The target is an oxo-4-hydroxy-4-carboxy-5-ureidoimidazoline decarboxylase domain-containing protein from Saccharomycetaceae.

Target sequence: MCLPDYSCFVESDNLTEQTKVIDDLFEPSYSILRFTLRDGMFMQNAKLHAKNYAEFIELIRSRLLNICNNTEQIGPSSRDVDHLADIVGAHPRLGESAKKLSASSKKEQQKLQNNNDPIEIREMIAKLNNAYEKKYPGLRFVVFVNGRSRPQIIRDMQRRIESGNSWFEEARIAINELCDIAQDRVSKGKLQSLKCKY

Starting nanobody binder, numbered sequentially along the chain: QVQLQESGGGLVQAGGSLRLSCAASGTLLELYAVGWYRQAPGKQREWVAGISSIGNTKYADFVKGRFTISRDNAKNTVFLQMNSLKPEDTAVYYCNRYLYPDYRGEGPWGKGTQVTVSS

Predicted complex (target, then binder):
């Protein structure tokens, strides 16, 4: 993944190119754009207080966690519940077919795509995805794999499904995982040295 | 808190049959692979049979063809049908959840159920 210099991104007049950056970091979602690029106060805060992509992502983390906490106080009928679900649900399921994955998601799930592993593991992950989504409507199980093995991931899924966590507790976990994935994408991304004045 | 309760053991003559049951609380067995294990006095606990969360079964070589593992997810229960029992099958039998490829069981363990096969 190639990213423009942060200063070029944050100061850009080109919303289409800014959207491309957000989509690469967080997967395409109108709801993520609503809370970030299309929120003038958020973007002014980012221009003042974030000096690089890593700090920008932390501002997004704080904003999404605050929205989740506020929505929890208001209740599950809030439109922000739907927006949070849209942001989380834009991320592909673990074990998704390689044909359906973005380039970044394909690299992140590379260890799970080994066809020489027992078919049982792949089917078990699919069953766990379905169980998670049934318990937490609108959410998906999102985890920053970070080189963890298939057994470790399966155990995490089982624990999360059997947790006493509320929908909002799971949404907060998912938000943190999405932001950790975005941070990893930045650290592994190639910066493109483009002139901001185009 | 996870609790596993084994039952169905007893004294049986060689060639006989027993059906063991493993009932769980505090966990949904359907999300896990579940195995039967046995431990004879002075020996380490050994895996006997397993059933995956998707229903695939696997058996240790020493019991293949004689035992059948099954599950009833509605009752949160796993069974071991043991046929053609031999004196060397005498042991305390336990169930536990496990995670492939490590068959050693995750704990906590129940009290087990004693199976005694007389000649």
């Amino acid at each position: 993944m190639c990213l423009p210099d942060y200063s070029c991104f944050v100061e850009s007049d080109n919303l289409t190119e800014q959207t491309k950056v957000i989509d690469d970091l967080f997967e395409p979602s109108y709801s993520i754009l609503r809370f970030t690029l299309r929120d003038g106060m958020f973007m002014q805060n980012a221009k003042l207080h974030a000096k690089n992509y890593a700090e920008f992502i932390e501002l997004i983390r704080s904003r999404l966690l605050n929205i989740c906490n506020n929505t929890e106080q208001i209740g599950p009928s809030s439109r922000d519940v739907d927006h949070l679900a849209d942001i989380v649900g834009a991320h592909p399921r673990l074990g998704e077919s390689a044909k359906k994955l973005s380039a970044s998601s394909k690299k992140e799930q590379q260890k799970l795509q080994n066809n020489n592993d027992p078919i049982e593991i792949r089917e078990m992950i699919a069953k766990l995805n379905n169980a998670y989504e049934k318990k937490y409507p609108g959410l998906r199980f999102v985890v920053f794999v970070n080189g963890r093995s298939r057994p470790q991931i399966i155990r995490d899924m089982q624990r999360r499904i059997e947790s006493g966590n509320s929908w909002f507790e799971e949404a907060r976990i998912a938000i943190n995982e999405l932001c950790d994935i975005a941070q990893d994408r930045v650290s592994k991304g190639k910066l493109q040295s483009l002139k901001c004045k185009y | 808190q996870v609790q596993l309760q084994e039952s169905g053991g007893g004294l049986v003559q060689a060639g006989g049959s027993l059906r063991l049951s493993c009932a769980a609380s505090g966990t949904l067995l359907e999300l896990y692979a579940v195995g039967w294990y046995r431990q004879a006095p002075g020996k380490q606990r050994e895996w006997v049979a397993g059933i995956s969360s998707i229903g695939n079964t696997k058996y240790a070589d020493f019991v293949k063809g004689r035992f059948t593992i099954s599950r009833d997810n509605a009752k949160n229960t796993v069974f071991l049908q043991m046929n053609s029992l031999k004196p060397e099958d005498t042991a305390v039998y336990y169930c536990n959840r496990y995670l492939y490829p490590d068959y050693r069981g995750e704990g906590p363990w129940g009290k087990g159920t004693q199976v005694t096969v007389s000649s």

All structures and changes in binding described here are computed predictions, with no measurement to confirm them.

The first step makes the substitution Y32L in the binder's CDR1, and predicted affinity falls sharply. In the starting design, which serves as the reference, Y32 rests against target Q158 and E162 and hydrogen-bonds to E162. The variant cannot be placed on the target with confidence, but leucine has neither ring nor hydroxyl, which probably accounts for the loss.

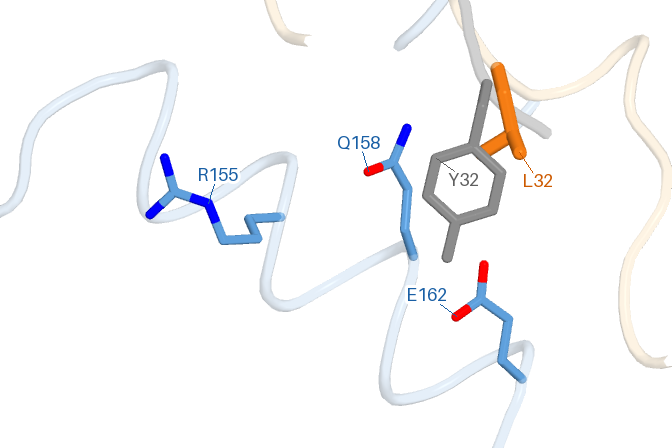
Y32L is shown with the old side chain in gray, the new one in orange, and target R155, Q158 and E162 in blue. Throughout, dashed lines are the polar contacts of just the one model drawn; only those that persist from model to model count as bonds in the text.

Y100F, in CDR3, leaves predicted binding essentially unchanged. The tyrosine lies against target P118, whereas the phenylalanine finds no consistent partner; elsewhere, binder S52 gains a hydrogen bond to target E120. The hydroxyl at position 100 appears dispensable, but removing it offers no advantage, so the reference stands.

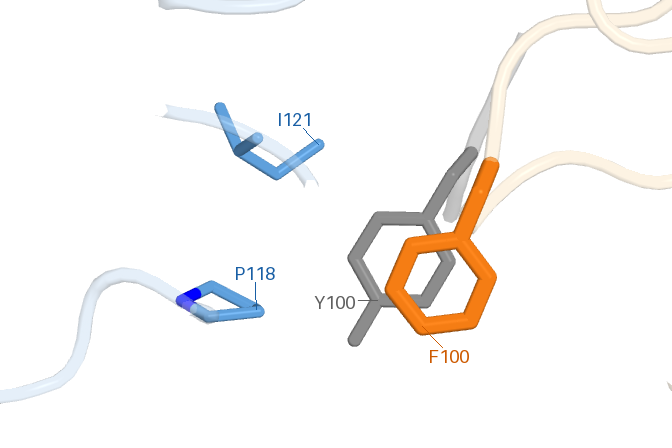
Binder substitution Y100F is shown with target P118 and I121.

With T27Y in CDR1, the nanobody is expected to be a much weaker binder. T27 hydrogen-bonds to target E162, while the variant yields no reliable bound arrangement. Tyrosine also has a hydroxyl, but carries it at the end of a large ring, plausibly too far out to make the same bond. Threonine stays.

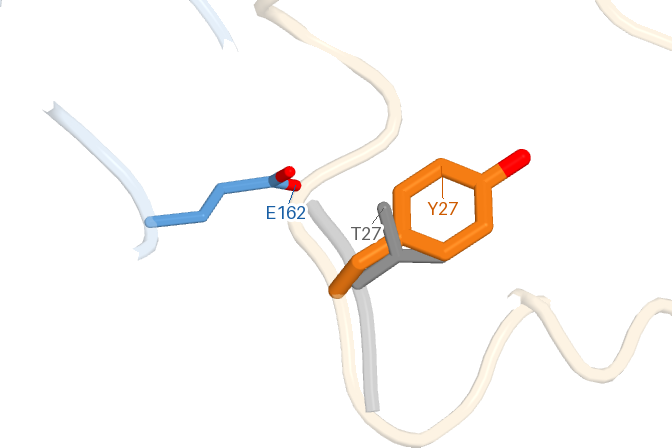
Binder substitution T27Y appears beside target E162.

The CDR2 substitution S53T is predicted to strengthen binding. Serine sits against target K127, whereas threonine meets target M124, and binder K58 gains a salt bridge to target E120. The added methyl group may suit the nonpolar methionine, although its contribution cannot be separated from that of the new salt bridge. This variant becomes the reference.

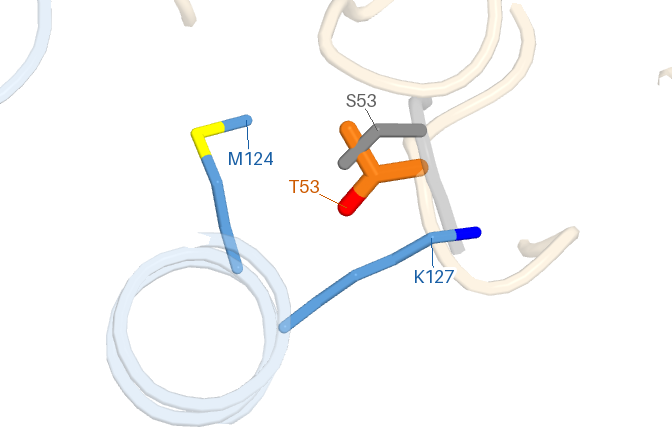
Target M124 and K127 are drawn around binder substitution S53T.

Made on this new reference, Y100R is predicted to bind far more weakly and is discarded. Y100 now contacts both P118 and I121 of the target, where a loop leads into a helix. The arginine variant has no trustworthy placement to inspect, but a flexible, charged side chain is probably a poor replacement for a ring on this nonpolar patch.

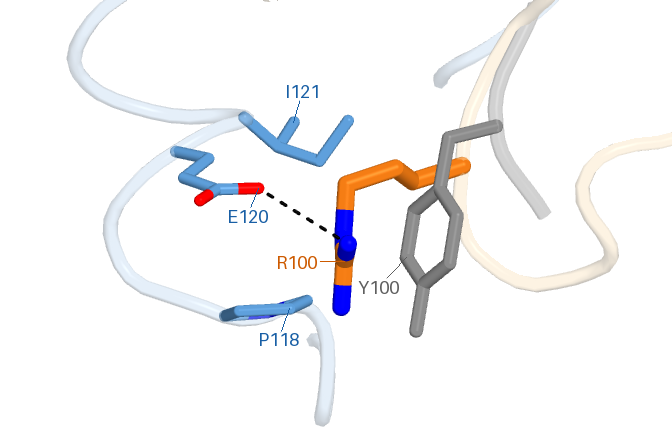
Binder substitution Y100R is shown with target P118, E120 and I121.

Predicted affinity falls with L99A in CDR3. The leucine reaches target M124, P151, I154 and R155, spanning two helical stretches, while alanine only grazes R155. Shortening the side chain likely leaves a largely hydrophobic space unfilled, and the reference keeps L99.

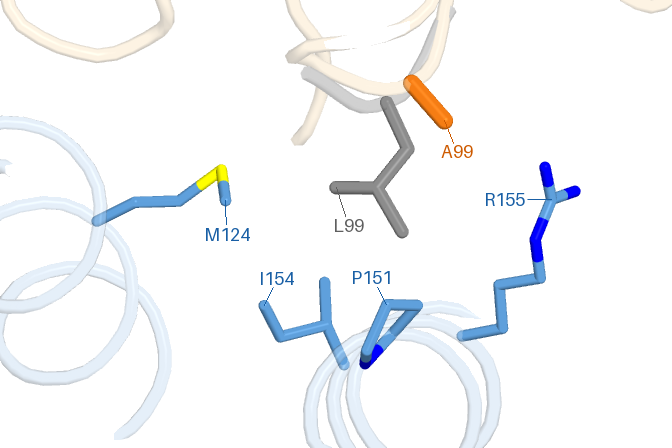
Target M124, P151, I154 and R155 are drawn around binder substitution L99A.

The T27R variant is predicted to bind worse. Threonine's hydrogen bond to target E162 gives way to a glancing contact between arginine and the same glutamate. Opposite charges help most when they can meet in a suitable geometry, and arginine may simply be too long to pair well from here. T27 is retained.

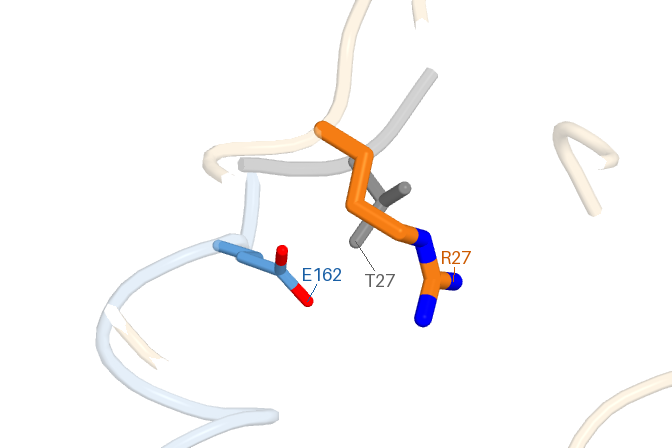
Binder substitution T27R appears with target E162.

Y100F, now tested in the presence of T53, is predicted to bind about as well as the reference. Phenylalanine preserves the tyrosine's contacts with target P118 and I121, which suggests that the ring does the useful work. With nothing gained, the substitution is not carried forward.

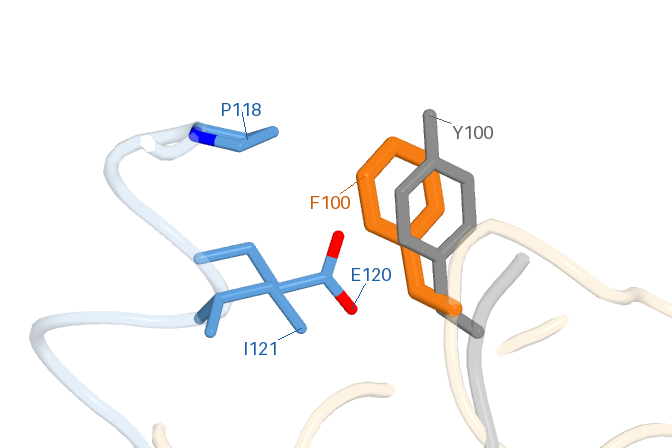
Binder substitution Y100F is shown beside target P118, E120 and I121.

The next step, I54S in CDR2, gives a design predicted to bind more tightly. Isoleucine merely leans on target E123; serine keeps that contact and adds a hydrogen bond to it. A small hydroxyl-bearing residue seems a better partner for this carboxylate than a branched hydrocarbon, which cannot satisfy its oxygens. S54 joins T53 in the reference.

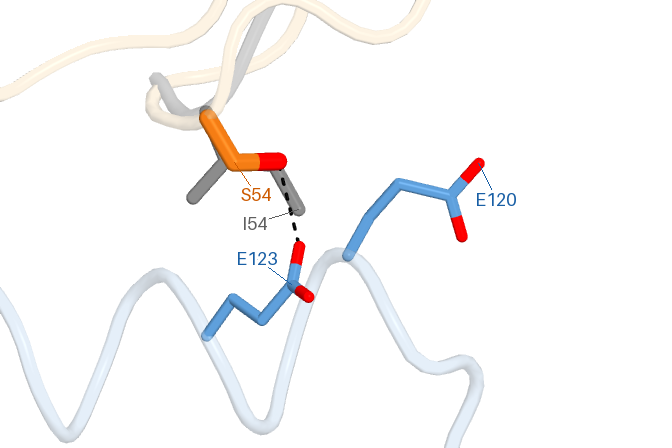
Target E120 and E123 are drawn with binder substitution I54S.

N56R, also in CDR2, is expected to make a stronger binder. Asparagine hardly reaches target E123, whereas arginine forms a salt bridge with it and lies against target I119. Length and charge appear to cooperate here: the side chain offers a hydrocarbon stem for packing and a positive tip for the glutamate. The reference now carries T53, S54 and R56.

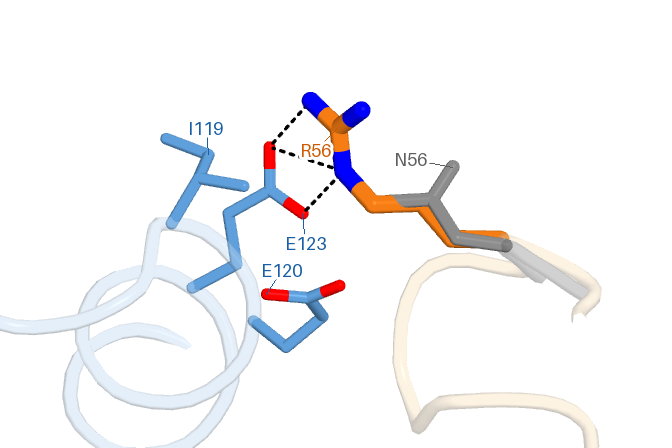
Binder substitution N56R is shown with target I119, E120 and E123.

Y100D is predicted to weaken binding and is set aside. The ring's contacts with target P118 and I121 disappear, and the aspartate lies near the similarly negative target E120. Repulsion may contribute, but since arginine also fares poorly here and phenylalanine is tolerated, loss of the ring is the explanation that best fits all three.

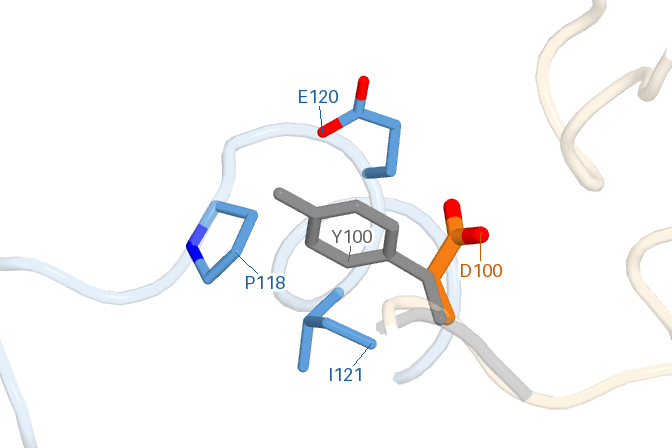
Binder substitution Y100D appears with target P118, E120 and I121.

With Y32N, the design is predicted to bind much worse. Asparagine hydrogen-bonds to target R155 and Q158, replacing the tyrosine's packing against Q158 and E162 and its bond to E162. The effects spread: binder L31 loses touch with target I161 and E162, and binder Y100 with target I121, although binder T53 gains a backbone hydrogen bond with target K127. The new bonds apparently cannot repay the lost packing. Together with Y32L, this suggests that tyrosine helps seat the wider interface, and it remains in the reference.

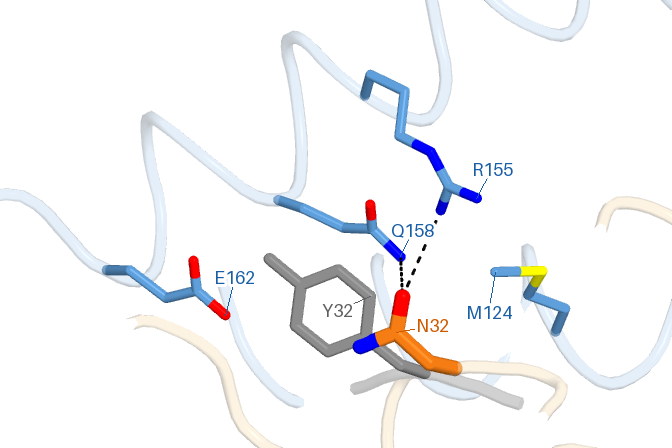
Target M124, R155, Q158 and E162 are drawn around binder substitution Y32N.

T27D is expected to give a weaker binder. Aspartate still touches target E162, but puts a negative charge beside it where threonine supplies a hydrogen bond. Repulsion is a likely cost, and the results with tyrosine and arginine suggest that compact size matters too. The reference keeps its threonine.

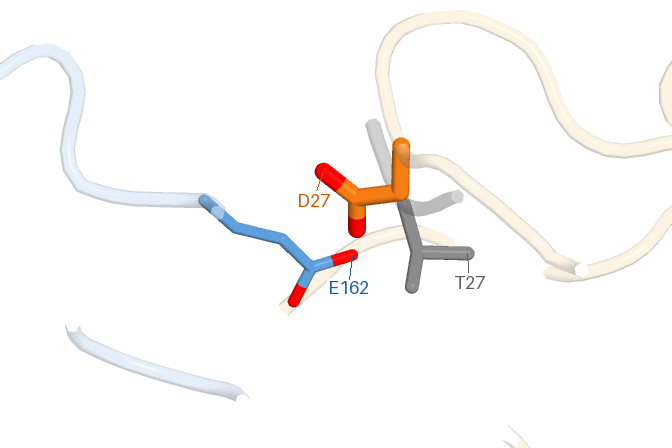
Binder substitution T27D is shown next to target E162.

Predicted affinity falls steeply with L31R in CDR1, so it is not adopted. Leucine nestles against target L128, I161 and E162 and makes a backbone hydrogen bond with target Q158. No dependable complex emerges for the variant, but forcing a long, charged group against the target's leucine and isoleucine is probably costly.

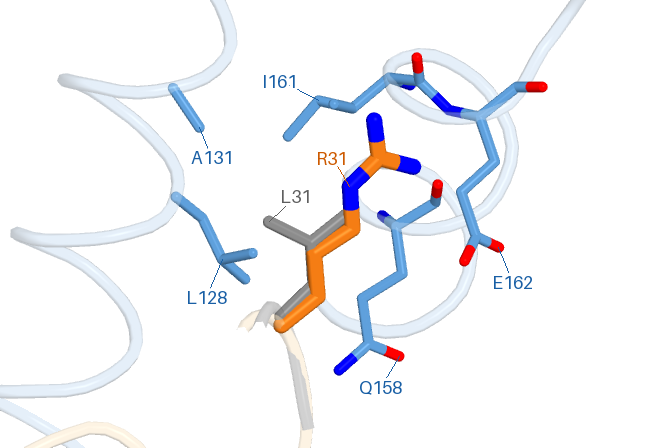
The L31R variant is overlaid on the reference's pose, with target L128, A131, Q158, I161 and E162.

L99I is predicted to bind more weakly. Isoleucine keeps the contacts with target P151, I154 and R155 but loses the one with M124, while binder T53 picks up a contact with target K127. The two side chains are the same size and differ in where they branch, so shape appears to matter as well as the bulk that alanine lacks. Leucine is kept.

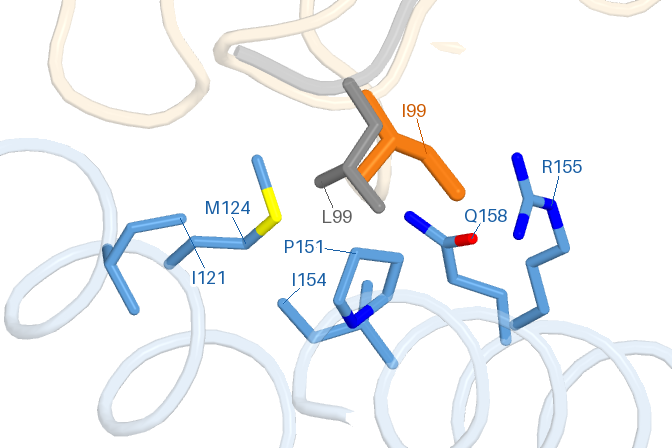
Binder substitution L99I is shown among target I121, M124, P151, I154, R155 and Q158.

The best design overall combines S53T, I54S and N56R. Its interface is modelled with confidence, and it is predicted to bind far better than the starting nanobody.

Final sequence: QVQLQESGGGLVQAGGSLRLSCAASGTLLELYAVGWYRQAPGKQREWVAGISTSGRTKYADFVKGRFTISRDNAKNTVFLQMNSLKPEDTAVYYCNRYLYPDYRGEGPWGKGTQVTVSS

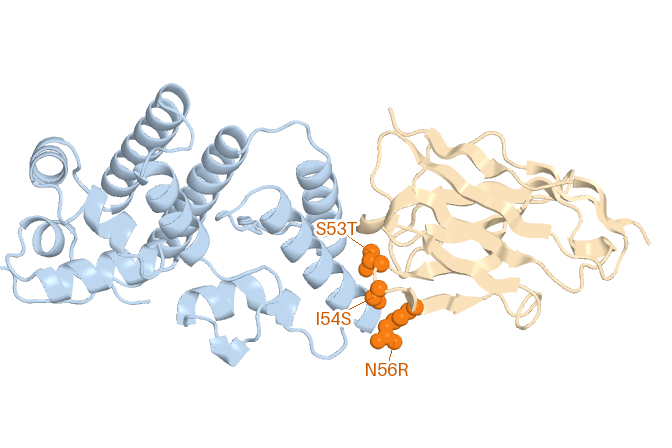
The final complex is shown with the target in pale blue, the binder in pale orange, and the side chains that differ from the start as orange spheres.

Against this target, the predictions favor a CDR2 that complements the acidic helical surface at target E120 and E123. That means a small hydrogen-bonding residue at binder position 54, arginine at 56 to reach target E123 and I119, and threonine at 53 against target M124. Binder K58 and E106 form salt bridges with target E120 and R155, respectively, though neither is tested by substitution.

In CDR1, the predictions favor keeping the cluster around target E162: compact T27 and aromatic Y32 as hydrogen-bond partners, beside a backbone bond from binder L28, with hydrophobic L31 against target L128 and I161. In CDR3, they favor leucine at 99 to span target M124 and I154, and either tyrosine or phenylalanine at 100 over target P118 and I121. They disfavor bulky or charged residues at binder position 27, arginine at 31, loss of the tyrosine at 32, a shortened or beta-branched side chain at 99, and charge of either sign at 100.